Fitting a minibinder to a PadR family regulator

The site on this PadR family transcriptional regulator from Natronoarchaeum posed a problem of mixed chemistry. An exposed tyrosine, proline and glycine lay on a helix, with arginines to one side and acidic residues to the other, so a binder had to cover a small nonpolar patch while accommodating both kinds of charge. All structures and outcomes here came from computational prediction, and real binding may differ.

Target sequence: MALFDRTAFQRDLLFIIASADRPSGQDIKARFEAEAATDVNRGNVYPNLDTLVEEGYVEKGRLDSRTNYYSLTEKGFHRLRQRHEWERAKLSSVRLES

The starting binder, 78 residues long: SYDYEFEEGYLFYDPETNSDIELYILKKDGKTIYYLFIDDLDDDGDDDDPLLSSDLTDDDVQEIIDYAKKNNAKKITR

Predicted complex (target, then binder):
Amino acid sequence: MALFDRTAFQRDLLFIIASADRPSGQDIKARFEAEAATDVNRGNVYPNLDTLVEEGYVEKGRLDSRTNYYSLTEKGFHRLRQRHEWERAKLSSVRLES
Amino acid sequence: SYDYEFEEGYLFYDPETNSDIELYILKKDGKTIYYLFIDDLDDDGDDDDPLLSSDLTDDDVQEIIDYAKKNNAKKITR
Repeated sequence: MALFDRTAFQRDLLFIIASADRPSGQDIKARFEAEAATDVNRGNVYPNLDTLVEEGYVEKGRLDSRTNYYSLTEKGFHRLRQRHEWERAKLSSVRLES
Repeated sequence: SYDYEFEEGYLFYDPETNSDIELYILKKDGKTIYYLFIDDLDDDGDDDDPLLSSDLTDDDVQEIIDYAKKNNAKKITR
């Protein structure tokens, strides 16, 4: 539950997919690189996307005969929401005093 | 339930197809997995989806490695 069994990178990919409109693998890579201000090679991105598809968190569809797009499954969206709420709850226990 | 372990990779230019080639050799759950990316430099709309391990044999990969070395491949390391 709440994606405790996923890597931090896989969680990041899930959020990027959620925030985009059916991105391709190259779109996901470019979005991650822009937000993280770091390069990541295709050999890291695509295998992790395939793992998320195999685990049922992500659906892989076709844009055309050679290009695929990715989107969250219902399971993926639900688990990502649970993860977000868990993180939000942890932060709400932080006390900031002036 | 875990990330891939990077074994090795190759980056090279294939003059016969005018393409940039990237080959990644990974390990997941004790199994070797291959990802091959072919960027046709003449095709500005080409698909970047990789060829997966299920489409490649060990012999295919060895042929690619041998060809990469002939074409001065840059070895990708982690």

Each mutant was made from the best design so far, called the parent, and compared with it.

E22K/P50L changed a binder strand glutamate that formed a salt bridge with target R42, and a loop proline that rested on target Y46. The pair was predicted to destabilize the complex severely. No reliable pose emerged. A lysine facing an arginine could have caused repulsion, though the proline swap may also have contributed.

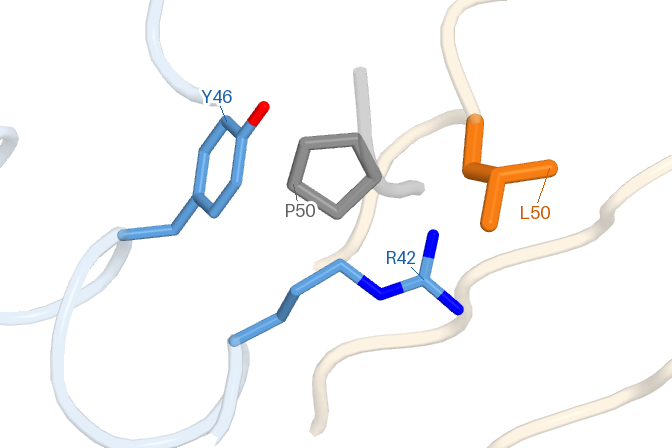
P50L, laid onto the earlier design's pose near target R42 and Y46, with the old side chain gray, the new one orange and target residues blue. Only one of the repeated predictions is pictured each time, with dashes for its possible hydrogen bonds; the text counts only contacts that most of the models share.

E22N replaced the same salt-bridging glutamate with a shorter, neutral amide. Taken on its own, it appeared to disfavor binding in the prediction. N22 still hydrogen-bonded to target R42, which suggested that a neutral partner was a poor substitute for a charged one.

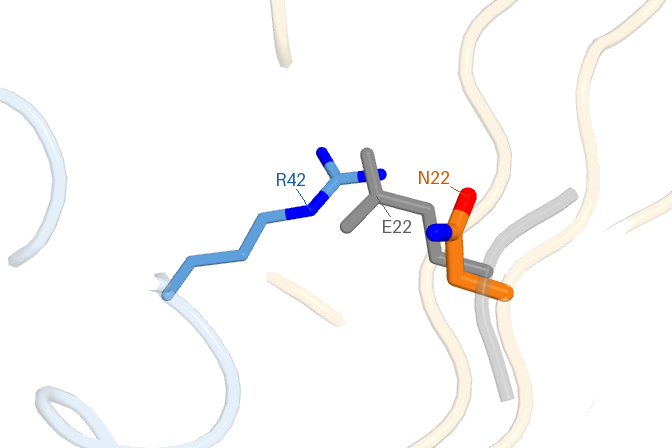
E22N beside target R42.

Y24F/F37I/D47P/D48I altered two strand aromatics, Y24 on target N41 and G43 and F37 on target R42 and Y46. It also replaced loop aspartates that lay against target T67 and grazed target Y46, respectively. The modelled complex was likely looser than the parent's. The binder shifted, with F24 over target R42 and G43, P47 on target Y46, and the new loop backbone bonded to target K60. I37 hardly reached the target, and the salt bridges from binder K28 and D39 disappeared. The new loop contacts probably did not repay these losses.

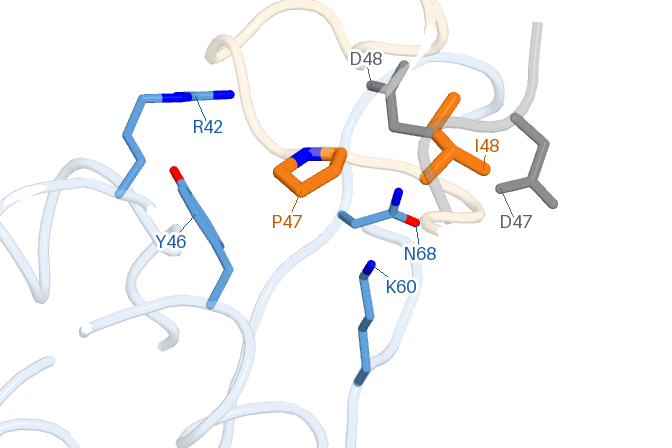
D47P/D48I with target R42, Y46, K60 and N68, the old binder laid onto the new pose.

E22D shortened the acid paired with target R42 by one carbon. This mutant was predicted to perform like the parent and was not kept. D22 preserved the salt bridge. Set beside the similarly sized asparagine, it implied that charge mattered more than length here.

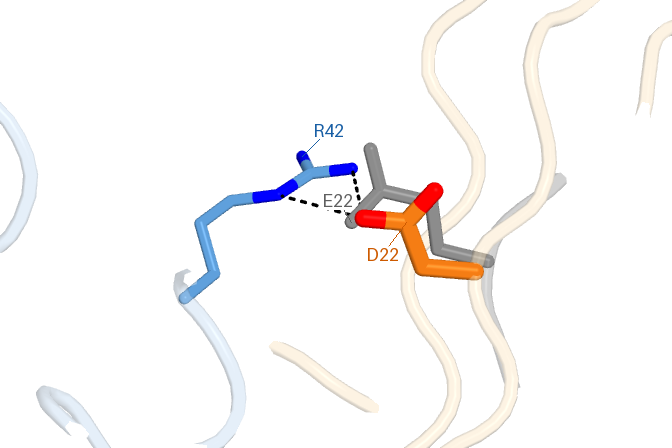
E22D beside target R42.

E22A/Y24W/F37Q/R78V removed that acid, enlarged the ring over target N41 and G43, put an amide in place of the ring on target R42 and Y46, and replaced a terminal arginine that brushed target N44. In silico, affinity declined sharply relative to the parent. The binder could not be placed with confidence, perhaps because so much had changed around target R42 at once.

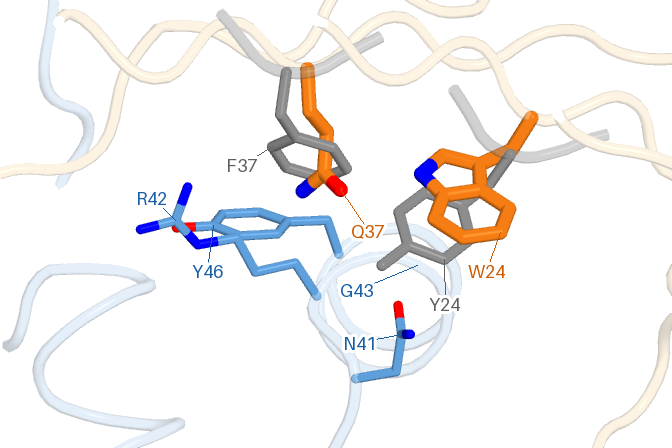
Y24W/F37Q with target N41, R42, G43 and Y46.

Y2N/G45D/D48G/R78A changed peripheral loop residues. Binder Y2 had grazed target T7 and Q10, D48 target Y46, and R78 target N44, while G45 had no lasting contact. All told, the mutant was expected to bind more strongly, and it became the parent. N2 and G48 touched the target only lightly, D45 and A78 held no contact, and binder K28 lost its hydrogen bond to target T51. The contacts did not explain the gain.

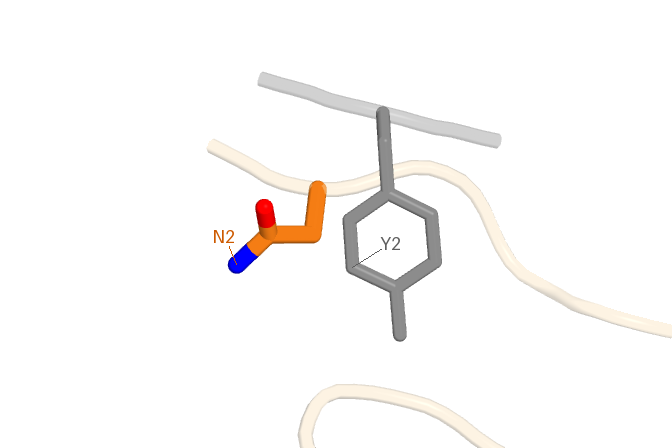
Y2N, the old binder laid onto the new pose, with no target residue close enough to draw.

F37H/D47Y replaced the ring on target R42 and Y46, along with a loop aspartate that touched target S24, Q26 and T67 and sat near the like charge of target D27. The swaps greatly destabilized the predicted complex. Y47 lay against target Q26 and R42, hydrogen-bonding to the arginine, but H37 no longer covered target Y46, and binder D39 lost its bridge to target R42. A smaller, more polar ring and a bulkier loop may both have disturbed this corner.

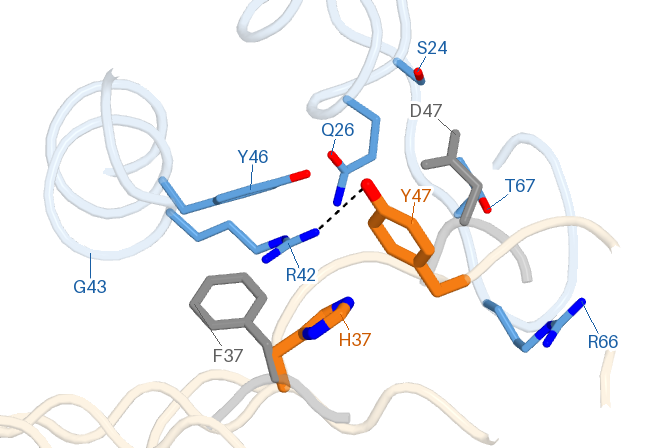
F37H/D47Y among target S24, Q26, R42, Y46 and T67.

E22S/I38E removed the acid paired with target R42 and added one at a strand position that had skimmed target R66. As a pair, the swaps appeared to disfavor binding in the model. S22 scarcely reached the arginine and E38 found no steady partner, so the added charge apparently could not stand in for the lost salt bridge.

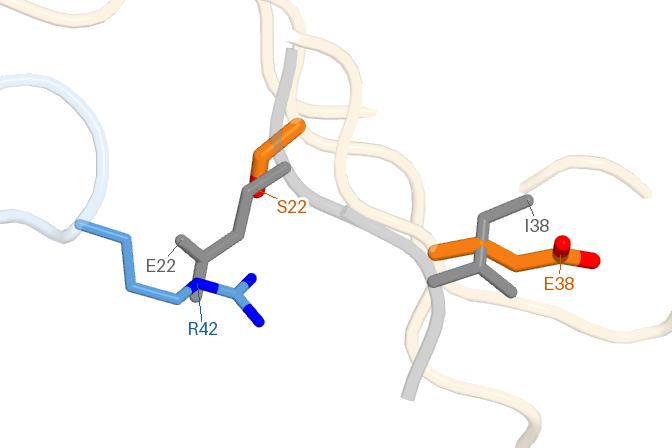
E22S/I38E near target R42.

Y35L/F37M made two strand aromatics aliphatic. Binder Y35 had covered target Y46 and P47 and hydrogen-bonded to target D50, while F37 lay on target R42 and Y46. The computed complex was likely far looser than the parent's, and no dependable pose was found. Hydrophobicity alone seemed insufficient, possibly because flat rings fitted this surface better.

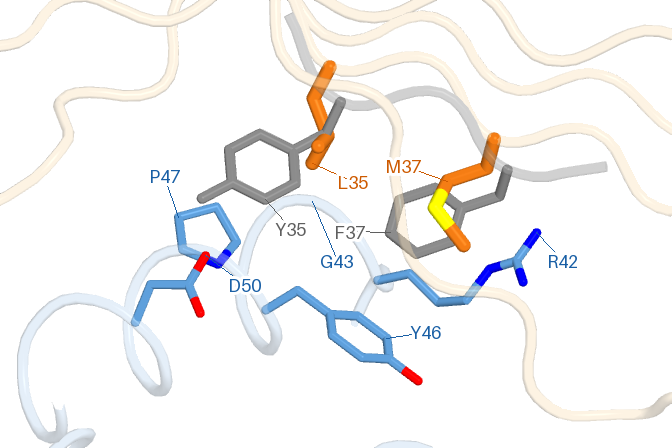
Y35L/F37M with target R42, Y46, P47 and D50.

D47S put a small, neutral side chain in place of the aspartate that touched target S24, Q26 and T67 near target D27. The mutant outperformed the parent in prediction and replaced it. S47 nestled against target R66 and T67 and hydrogen-bonded to the R66 backbone, while the backbone of binder G48 gained a bond to target Y46. Serine probably relieved the charge repulsion while being small and polar enough to let the loop settle.

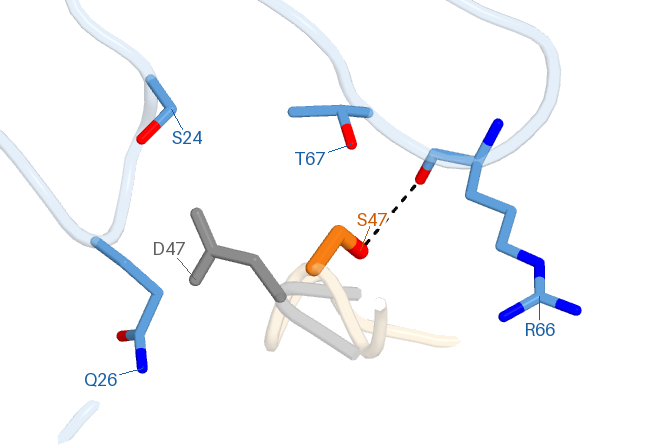
D47S with target S24, Q26, R66 and T67.

D3E/Y24D/Y35K/P50E lengthened an aspartate bonded to target R6 and Q10. It also put charges in place of Y24 on target N41 and G43, Y35 on target Y46, P47 and D50, and P50 on target Y46. Computed affinity fell far below the parent's. The pose moved, although E3 kept its partners, D24 bonded to the target G43 backbone and K35 bridged to target D50. Binder E50 paired with target K60 but also approached the like charge of target D50. The new polar contacts seemed unable to replace the nonpolar cover.

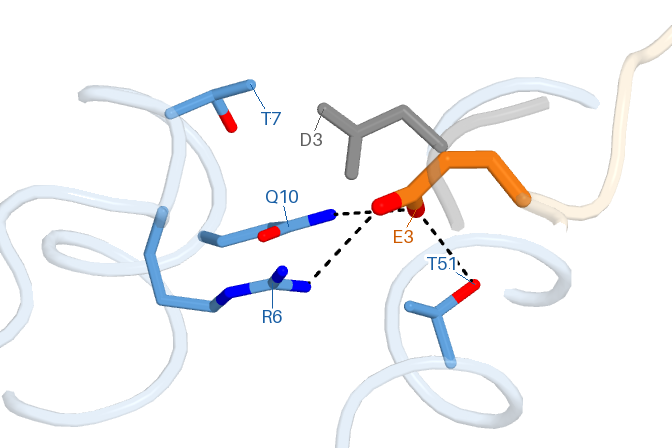
D3E with target R6, T7, Q10 and T51.

Y4N/E22Q/D43Y/G48V replaced a tyrosine touching target N44, P47 and N48, the acids paired with target R42 and R66, and a glycine whose backbone bonded to target R42 and Y46. Overall, the mutant was predicted to bind more weakly. N4 kept only a backbone bond to target N48, Q22 hydrogen-bonded to target R42, Y43 had no steady partner and V48 leaned on target R66. Lost salt bridges were a plausible cause, though no swap could be singled out.

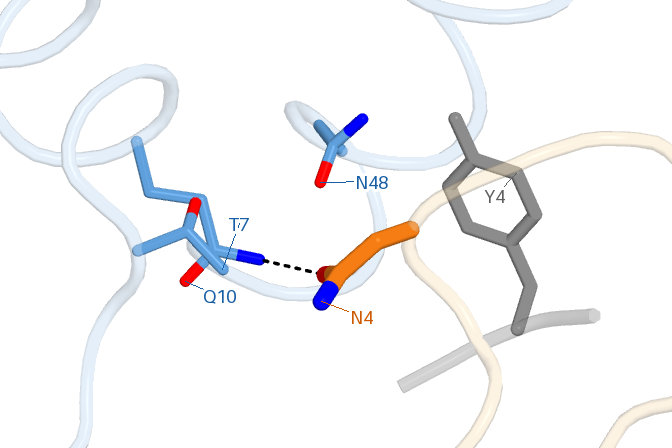
Y4N with target T7, Q10 and N48, the old binder laid onto the new pose.

E8A/S47D changed a strand glutamate with no steady target contact and returned aspartate in place of the serine on target R66 and T67. The pair was predicted to destabilize the complex. A8 remained out of contact, D47 lay against target Q26, and binder G48 lost its backbone bonds to target R42 and Y46. This agreed with the earlier preference for serine, though a contribution from E8A could not be excluded.

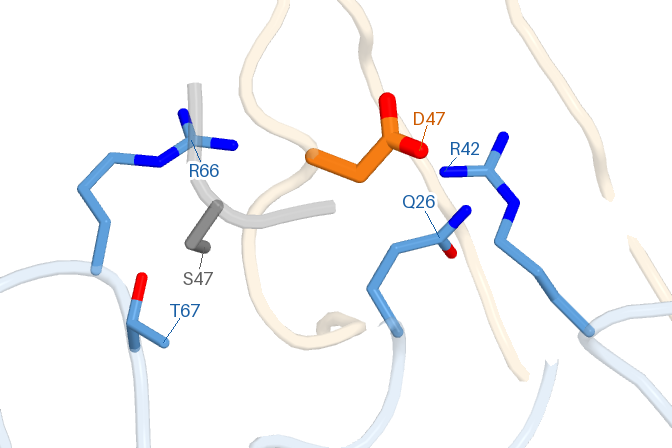
S47D with target Q26, R42, R66 and T67.

Y35F/D46P removed the hydroxyl that bonded to target D50 and put proline at a loop position that grazed target R66. Together they appeared to favor binding in the model, and the mutant became the parent. F35 still covered target Y46, P47 and D50, P46 remained at the fringe, and binder S47 gained a hydrogen bond to target T67. The hydroxyl seemed dispensable, and proline may have steadied the loop, but neither swap was tested alone.

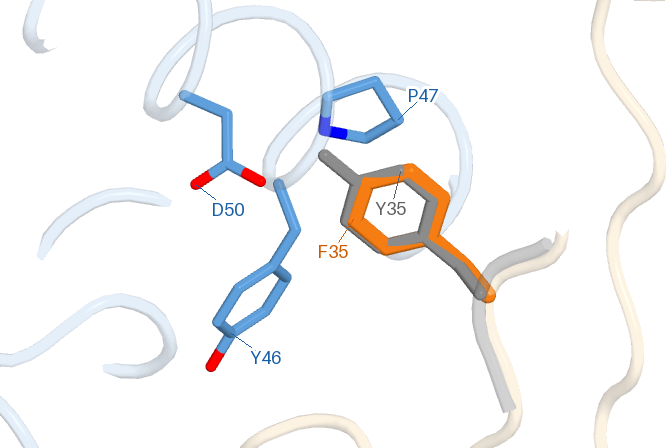
Y35F with target Y46, P47 and D50.

Y24T/F37M replaced the ring over target N41 and G43 and the ring on target R42 and Y46. The predicted complex was likely much looser than the parent's. M37 kept both neighbors, but T24 made only glancing contact with target G43, the pose shifted, and binder D3 and K28 lost their salt bridges. The rings may have helped hold the sheet in position.

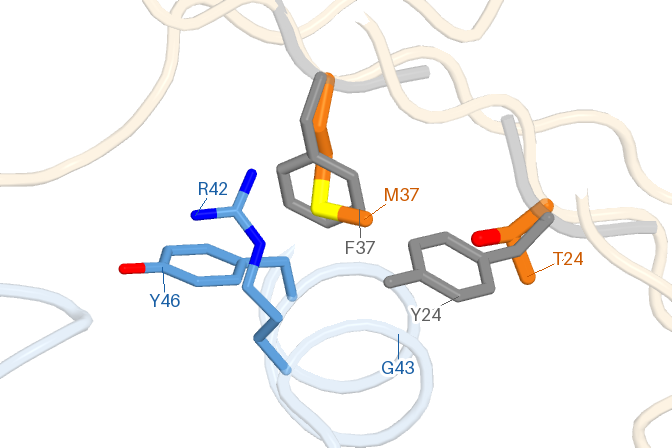
Y24T/F37M with target R42, G43 and Y46, the old binder laid onto the new pose.

Y24R/K28Q/F37L/S47V changed those same rings, the lysine paired with target E54, and the serine bonded to target R66 and T67. In prediction, the mutant underperformed the parent by a wide margin. Its placement was too uncertain to read contacts from, and with packing, charge and hydrogen bonding all altered, the cause could not be isolated.

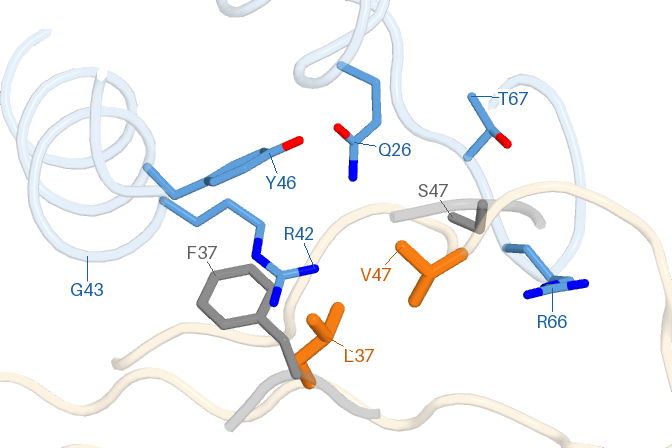
F37L/S47V with target Q26, R42, Y46, R66 and T67.

E22M/K28R altered the binder's salt-bridge partners for target R42 and E54. Affinity declined steeply from the parent's in silico. R28 bridged to both target E54 and E55, whereas M22 only brushed target R42. Loss of the acid was the likelier cause, given the earlier result with asparagine.

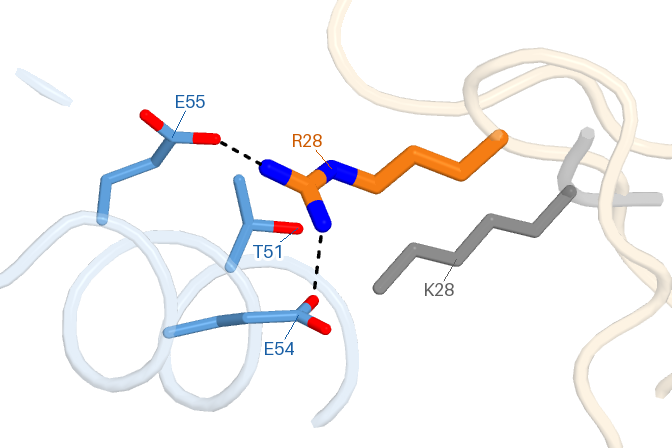
K28R with target T51, E54 and E55.

Y24L/D49S replaced the tyrosine on target N41 and G43 and a loop aspartate that hydrogen-bonded to target Y46 and the N68 backbone while resting on T67. All told, the mutant was expected to bind far more weakly. L24 touched only target G43. S49 bonded to the target backbone at R66 and N68 but left Y46, and binder S47 lost its hold on target R66. Both reduced cover and a rearranged loop may have contributed.

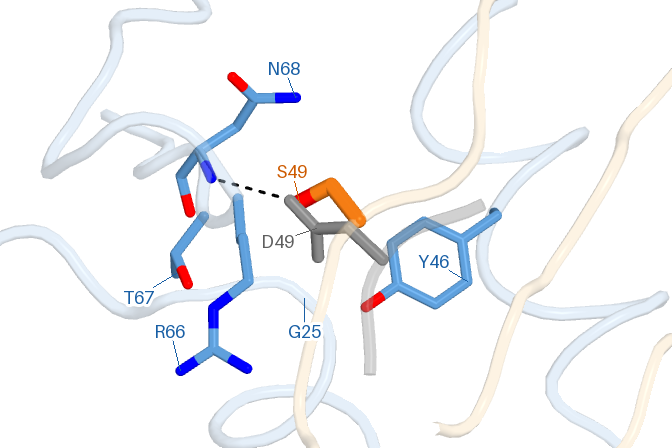
D49S with target G25, Y46, R66, T67 and N68.

L26H/L52D changed a strand leucine resting on target P47 and a loop leucine with no steady target contact. The swaps were predicted to stabilize the complex and were kept. H26 stayed on the proline and added a hydrogen bond to the target G43 backbone, binder Y4 gained packing on target D50, and D52 remained out of contact. Histidine plausibly suited a spot offering both a nonpolar ring and exposed backbone, though the two swaps were not separated.

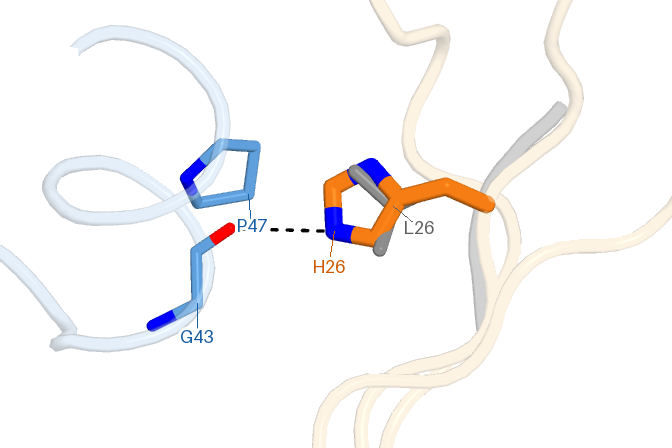
L26H with target G43 and P47.

That mutant was the best design overall, predicted to bind far better than the start and with a confidently modelled interface. It carried Y2N/L26H/Y35F/G45D/D46P/D47S/D48G/L52D/R78A.

Final sequence: SNDYEFEEGYLFYDPETNSDIELYIHKKDGKTIYFLFIDDLDDDDPSGDPLDSSDLTDDDVQEIIDYAKKNNAKKITA

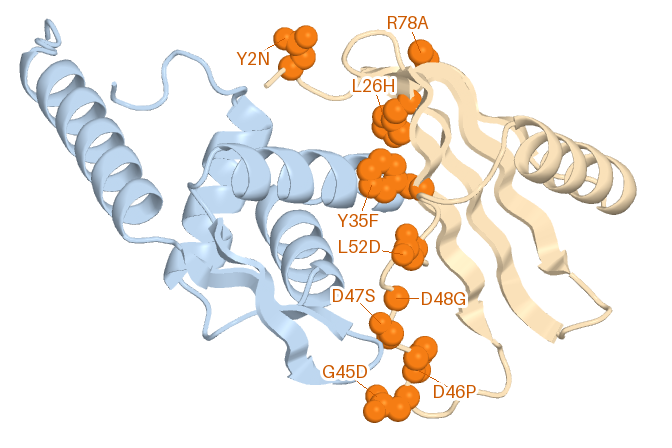
The final complex, with the target pale blue, the binder pale orange and side chains that differ from the start as orange spheres.

For this target, the predictions favored a sheet of rings over the helix patch: binder Y24 on target N41 and G43, H26 on G43 and P47, F35 on Y46 and P47, and F37 on R42 and Y46, flanked by binder Y4 and P50. Every mutant that changed binder Y24 or F37, or removed the ring at 35, fared worse, although always with other swaps present. Around that patch they favored matched charges, most clearly glutamate or aspartate at binder position 22 for target R42. The best design also paired binder D39 with target R42, D43 with R66, D3 with R6 and K28 with E54. In the binder loop, they favored a small, neutral serine at 47, with G48 and D49 supplying hydrogen bonds around target R42, Y46 and N68. The changes to avoid were neutralizing binder position 22, placing an acid at 47 near target D27, and trading the central rings for small, aliphatic or charged side chains.